Q: The target is a HEAT repeat domain-containing protein from Chloroflexota, possibly a single domain: MLGCAGINGYMPDKRVIEYHLSRLHDRSPAARIKAIRELGLLGDPATLEPLQVIFKNDPDAEVRKAAQDAGRAIFLKQREQSSAS

The starting design is a 92-residue minibinder: MDKKVSKKLKKLMKRLLRKIKASKKRSKRMVKAEALVKFFEWVMFESGEYDPEDALIFLEIIRDLVEGIEEFDDLLEDIDDLIEEIEEEIEQ

The predicted pose of the binder on its target:
Amino acid sequence: MLGCAGINGYMPDKRVIEYHLSRLHDRSPAARIKAIRELGLLGDPATLEPLQVIFKNDPDAEVRKAAQDAGRAIFLKQREQSSAS
Amino acid sequence: MDKKVSKKLKKLMKRLLRKIKASKKRSKRMVKAEALVKFFEWVMFESGEYDPEDALIFLEIIRDLVEGIEEFDDLLEDIDDLIEEIEEEIEQ
């Protein structure tokens, strides 16, 4: 999350992820997009499946694009984690 | 990307999902591998919005996740072959 990540080995809080996942059901497309972008920033691969569901099923095209963009960001972050291991 | 290579990649992803699904262990590596294969197939591959470098990143990550697991040994050669084919396309 911060550019100095890794000092404390911080990992995304499960509760923060669950909060944004719950907001994927918001009636407002803007609120859904905001939650999707937060999930993309958190970078937890466990959230890729919920994002795929949004990409496949959300009625709003901009929400679907946001889900794809967030999923791509999470996917690309896995390259860094693999390299560090 | 060449249609022949794309078809091989699609077949590899389906074989990966079958082996992961058949695995009795829900290790952290297998959970991650499943999520990445599903994402790449549904969001990137099916939409057509990916490039050869995305495919290389996917294959390299998957190879690292399944390397050393005996039931995936037969897939490692196919993974390496696809990596080589895609690298050749990039270096044209």
């Amino acid at each position: 999350m911060l550019g100095c990540a890794g000092i404390n080995g911080y990992m995304p809080d499960k509760r923060v992820i669950e909060y944004h996942l719950s907001r994927l059901h918001d009636r407002s497309p803007a609120a859904r997009i905001k939650a999707i972008r937060e999930l993309g920033l958190l970078g937890d691969p466990a959230t890729l499946e919920p994002l795929q569901v949004i990409f496949k099923n959300d009625p709003d095209a901009e929400v679907r694009k946001a889900a794809q963009d967030a999923g791509r960001a999470i996917f690309l972050k896995q390259r860094e984690q693999s390299s560090a291991s | 990307m060449d249609k022949k290579v794309s078809k091989k990649l699609k077949k590899l992803m389906k074989r990966l999902l079958r082996k992961i699904k058949a695995s009795k262990k829900r290790s952290k590596r297998m959970v991650k591998a499943e999520a990445l294969v599903k994402f790449f197939e549904w969001v990137m591959f099916e939409s057509g919005e990916y490039d050869p470098e995305d495919a290389l990143i996917f294959l390299e990550i998957i190879r690292d996740l399944v390397e050393g697991i005996e039931e995936f040994d037969d897939l490692l050669e196919d993974i390496d072959d696809l990596i080589e084919e895609i690298e050749e396309e990039i270096e044209q």

How does it sit?

A: Its second and third helices face the target. Binder residues L36, F39, F40, M44, I57 and F58 surround target F75, while the binder's D54 forms a salt bridge with target R72. All structures and binding changes here are computed, and none is confirmed by measurement.

Q: How does the binder edit I61Q, in helix 3, alter recognition of the target?

A: Predicted recognition worsens. I61 rests against target Q78 and R79, and the glutamine candidate has no reliable pose. A polar tip may suit their carbon stems poorly.

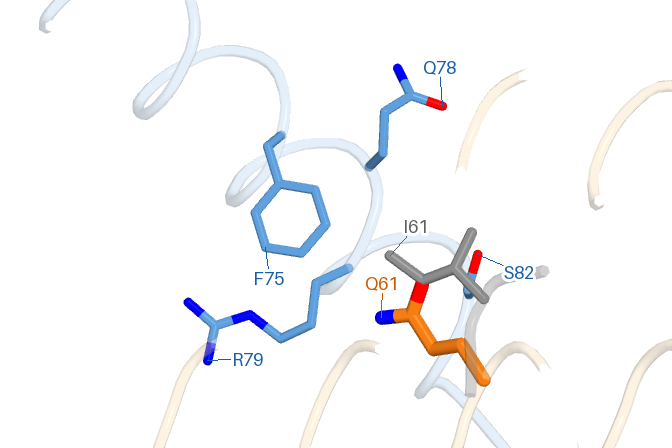
I61Q appears with the old side chain gray, the new orange, and target F75, Q78, R79 and S82 blue. Dashes in these pictures mark polar contacts in a single prediction; the description keeps to bonds found in a majority of the models.

Q: Is binding better after F40I, in helix 2, or not?

A: No, it is predicted to be worse. F40 touches target F75, but isoleucine leaves the binder's placement uncertain, perhaps because ring-to-ring packing is lost.

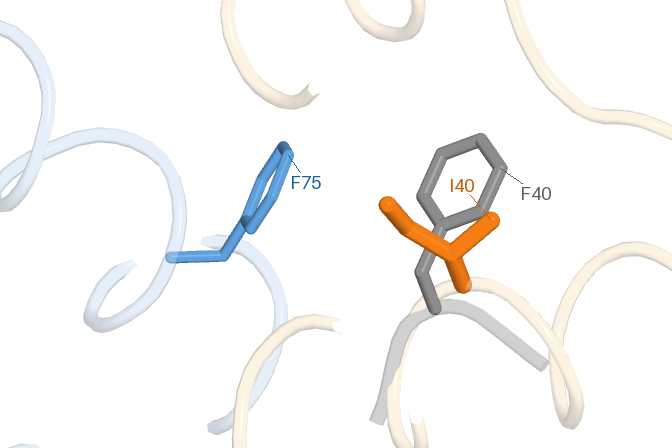
F40I is laid onto the earlier pose beside target F75.

Q: Say we put K32N and M44D into helix 2. Gain, loss or no real change?

A: A predicted loss. K32 touches target P45 and hydrogen-bonds to target Q78, while M44 meets target F75. No dependable pose emerges. Burying aspartate could be costly, but either edit may be responsible.

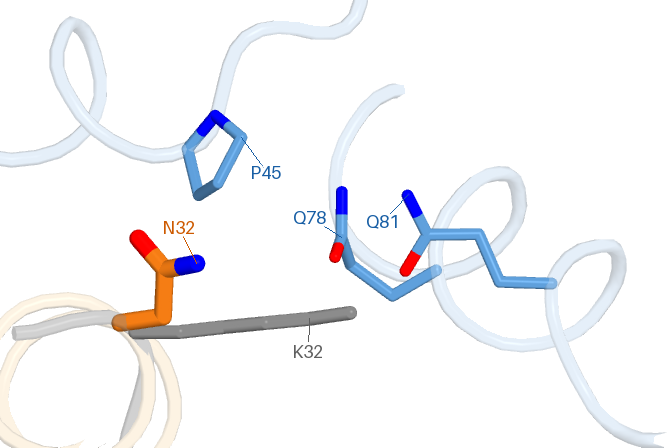
K32N is shown with target P45, Q78 and Q81.

Q: Does L36N, in helix 2, hurt or help?

A: It helps greatly in the prediction, and this candidate becomes the current lead. Leucine lies against target F75 and Q78. Asparagine instead hydrogen-bonds to that glutamine, while binder K32 stops packing against it. Pairing two amides plausibly explains the gain.

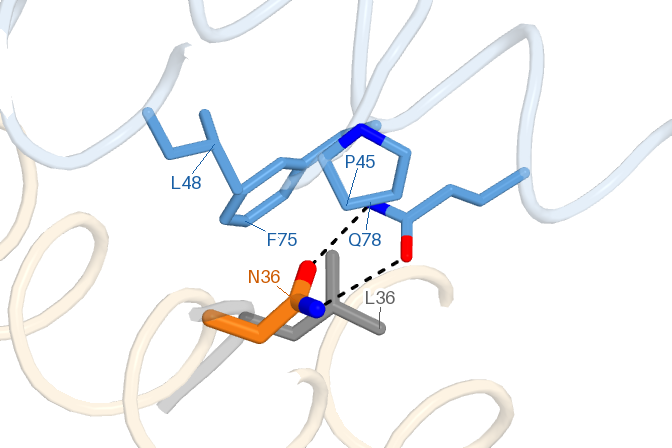
L36N is shown with target P45, L48, F75 and Q78.

Q: Would the current lead bind better or worse with N36A and the loop edit E49D?

A: Far worse, by prediction, with no trustworthy pose. Alanine cannot keep the side-chain hydrogen bond to target Q78. However, E49, which has a backbone hydrogen bond with target R72, changes too, so the cause is not isolated.

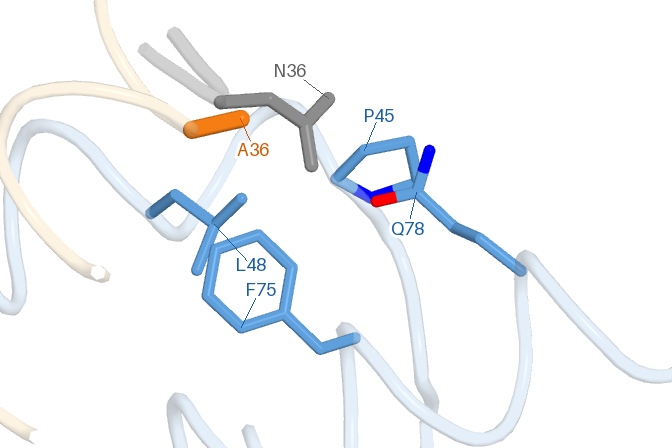
N36A appears beside target P45, L48, F75 and Q78.

Q: How does K32T alter recognition?

A: Predicted recognition improves, and the edit is kept. Lysine and threonine both touch target P45, so the contacts do not explain the gain.

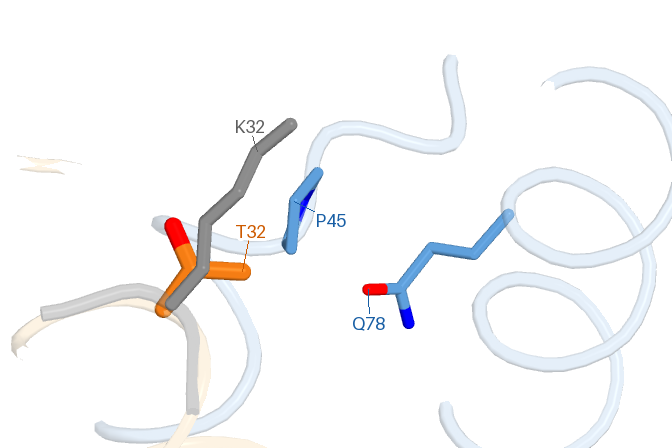
K32T is shown with target P45 and Q78.

Q: Is binding better after N36E with E49G?

A: No, it is computed to be far worse. The hydrogen bonds to target Q78 and R72 give way to an uncertain pose. Glutamate's side chain is longer and cannot donate a hydrogen bond, and glycine may loosen the loop.

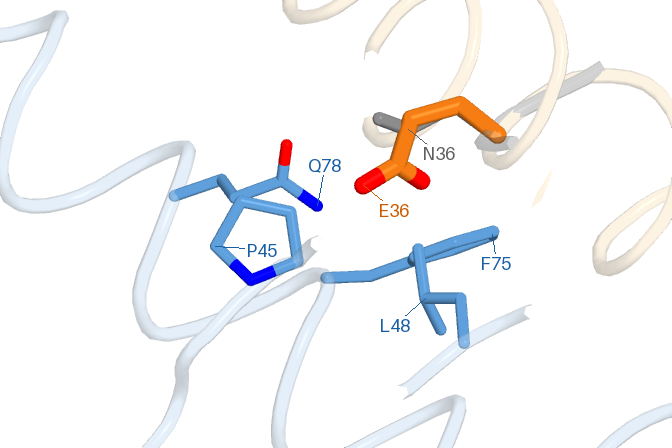
N36E is laid onto the earlier pose near target P45, L48, F75 and Q78.

Q: Say we combine N36V with D54E in helix 3. Gain, loss or no real change?

A: A large predicted loss, without a reliable pose. Valine lacks the amide that bonds to target Q78, and a longer acid might misalign the salt bridge to target R72. Either could matter.

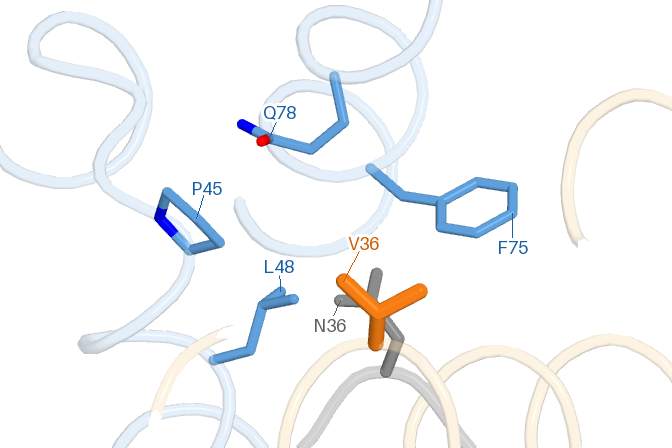
N36V appears with target P45, L48, F75 and Q78.

Q: Does F40M hurt or help?

A: It hurts predicted binding badly. Methionine only grazes target F75, where phenylalanine packs against it. The binder shifts, and its F39 trades target L51 and Q52 for R72. Together with F40I, this suggests position 40 needs its ring.

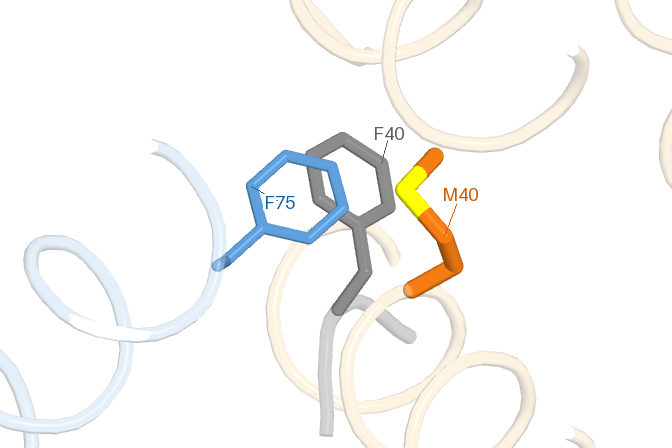
F40M is shown beside target F75.

Q: Would binding be better or worse with A35S in helix 2 and F58G in helix 3?

A: Worse, the prediction says. Serine loses alanine's contact with target L48. F58 leans on target F75, whereas glycine scarcely reaches it or target L76. The binder shifts, and its T32 leaves target P45. Lost nonpolar packing at either site could be responsible.

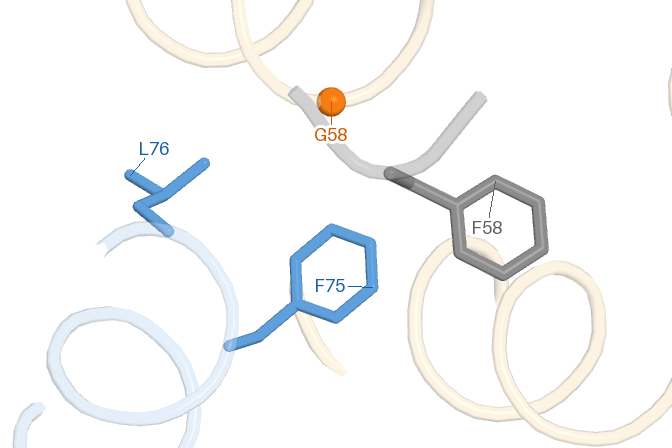
F58G is shown with target F75 and L76.

Q: How do E49D and, in helix 3, D64S alter recognition?

A: Modelled recognition improves, and both join the current lead. D49 keeps the backbone hydrogen bond with target R72 and adds contact with target Q68. S64 only brushes target S82, losing aspartate's hydrogen bond. Neither edit earns sole credit, though N36A now looks the likelier culprit in the earlier pairing with E49D.

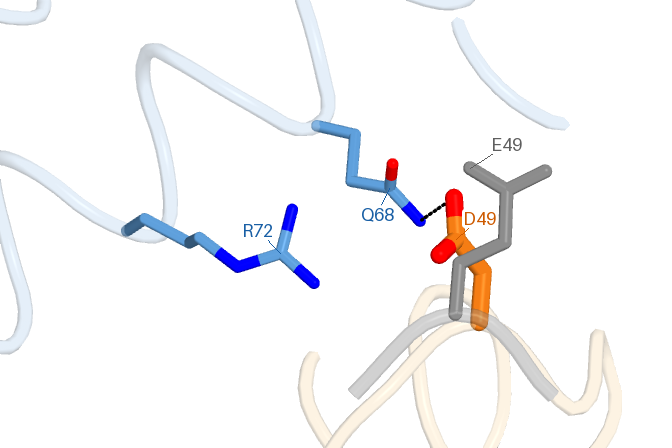
E49D appears with target Q68 and R72.

Q: Is binding better after A35K with I61V, or not?

A: Better, as predicted, and both carry forward. Alanine rests on target L48, whereas lysine skims target P45, A46 and L48. Valine keeps target Q78 and R79 but releases F75, which binder N36 now touches. The smaller side chain may let the helices settle, though its effect is not isolated.

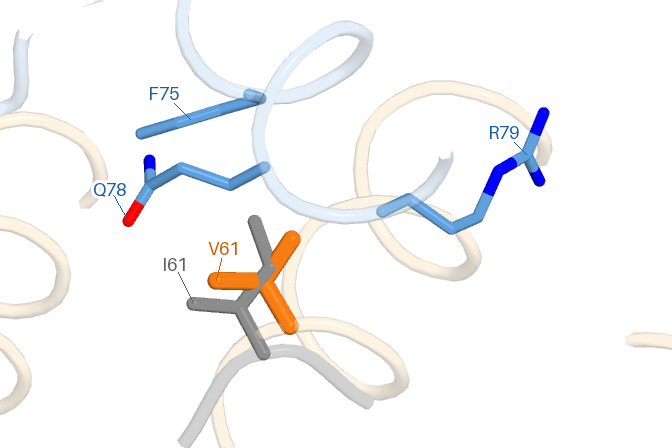
I61V is shown with target F75, Q78 and R79.

Q: Say we introduce S23A in a loop and I57T in helix 3. Gain, loss or no real change?

A: No real change is predicted, so neither is kept. Position 23 makes no lasting target contact either way. Threonine retains isoleucine's contacts with target F75, L76 and R79, adding a hydrogen bond to that arginine.

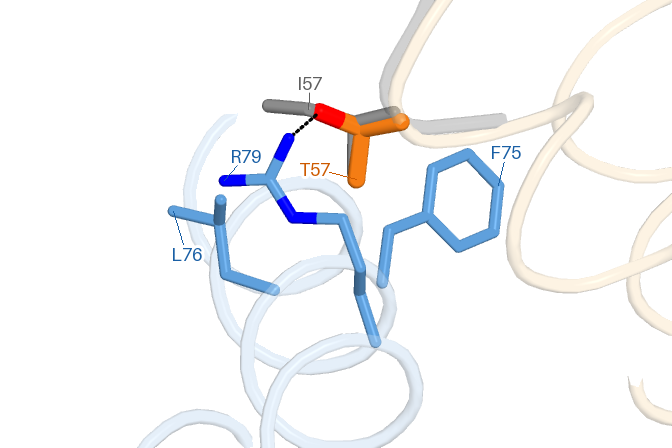
I57T appears with target F75, L76 and R79.

Q: Does V43I in helix 2, together with I57L, hurt or help?

A: It hurts greatly in the prediction. Position 43 still meets target Q52, F55 and Q68, and position 57 still meets target F75, L76 and R79. Binder M44 even gains target Q68. The contacts leave this loss unexplained.

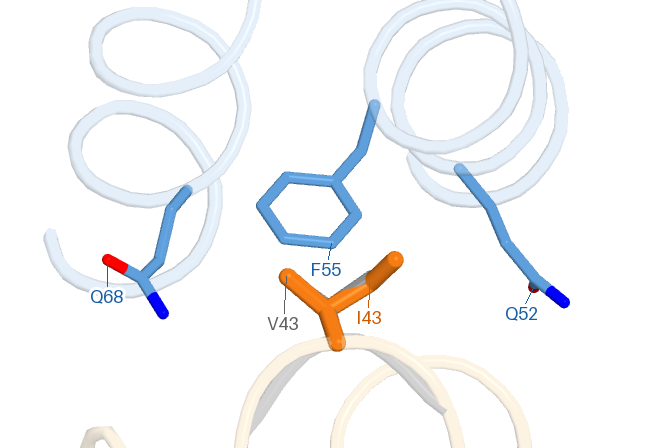
V43I is shown with target Q52, F55 and Q68.

Q: Would binding be better or worse after M44F?

A: Far worse, as modelled. Methionine spans target R72 and F75, but phenylalanine keeps only the arginine. The binder shifts, and its N36 loses the hydrogen bond to target Q78. A rigid ring probably fits poorly where a flexible chain lies.

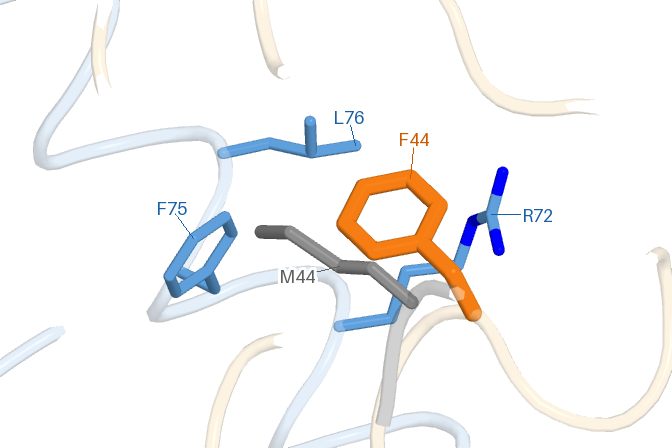
M44F appears near target R72, F75 and L76, with the old binder laid onto the new pose.

Q: How does I57T alone alter recognition?

A: Predicted recognition is essentially unchanged, and the current lead stays. Packing against target F75, L76 and R79 persists. The added hydrogen bond to that arginine may merely repay the cost of taking a hydroxyl out of water.

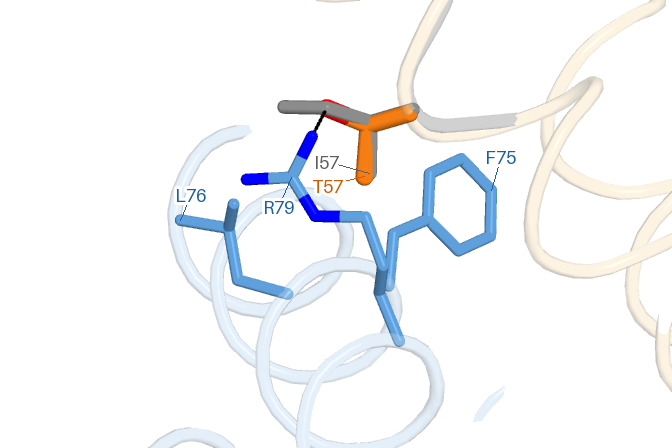
I57T is shown beside target F75, L76 and R79.

Q: Is binding better with M44F and I57T together?

A: No, it is expected to be far worse. Their packing around target R72, F75, L76 and R79 gives way to an unreliable pose. The single-edit candidates point to M44F as the cause.

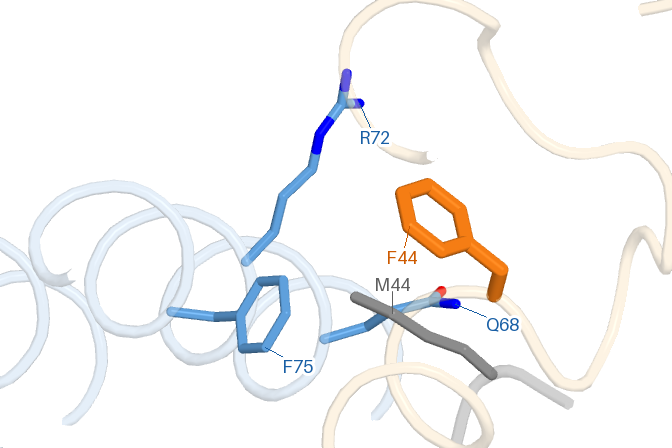
M44F is shown with target Q68, R72 and F75.

Q: Say we pair I57T with D81E in helix 4. Gain, loss or no real change?

A: No real change in predicted binding, so the current lead stands. Threonine again keeps the packing and adds a hydrogen bond to target R79, while neither acid at position 81 steadily touches the target.

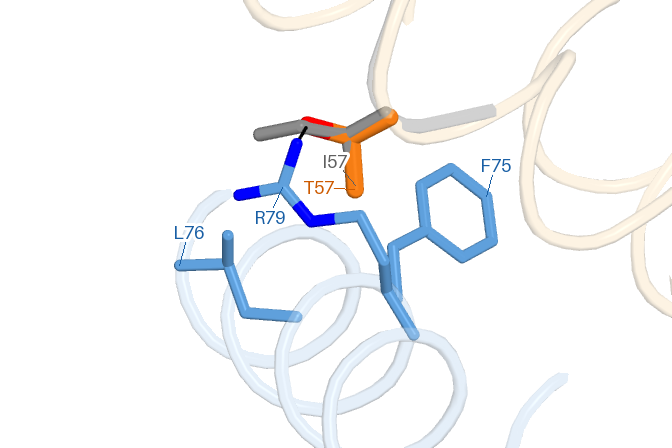
I57T appears alongside target F75, L76 and R79.

Q: Which design comes out best overall?

A: The one carrying K32T, A35K, N36 from L36N, E49D, I61V and D64S. It has a confidently modelled interface and is predicted to bind far better than the start: MDKKVSKKLKKLMKRLLRKIKASKKRSKRMVTAEKNVKFFEWVMFESGDYDPEDALIFLEVIRSLVEGIEEFDDLLEDIDDLIEEIEEEIEQ

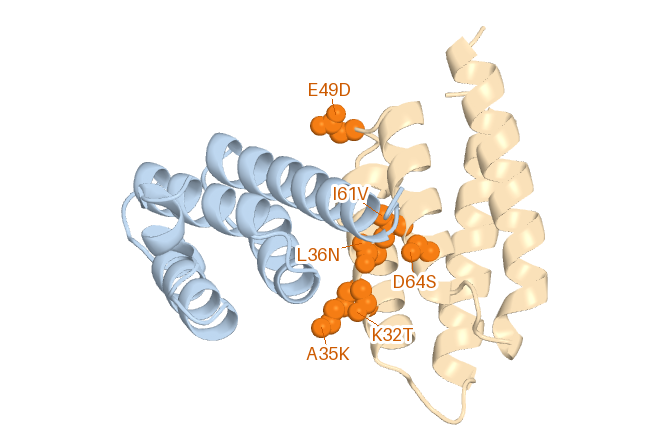
The final complex shows the target pale blue, the binder pale orange, and side chains differing from the start as orange spheres.

Q: What does this target want from a binder?

A: The predictions favor a nonpolar cradle for target F75, with aromatic F39, F40 and F58, flexible M44, and a beta-branched isoleucine or threonine at 57. Beside it, they favor asparagine at 36, hydrogen-bonding to target Q78, and threonine at 32, against target P45. Compact V43 meets target Q52, F55 and Q68, and V61 meets target Q78 and R79. Around the rim, binder D49, D54 and E60 pair with target K65, R72 and R79 respectively, although no candidate isolates their contributions.

The predictions disfavor replacing the ring at 40, adding one at 44, or placing glutamine at 61. Paired edits also suggest caution about replacing N36, stripping F58, burying an acid at 44, or combining V43I with I57L. An extra hydrogen bond alone does not guarantee better predicted binding.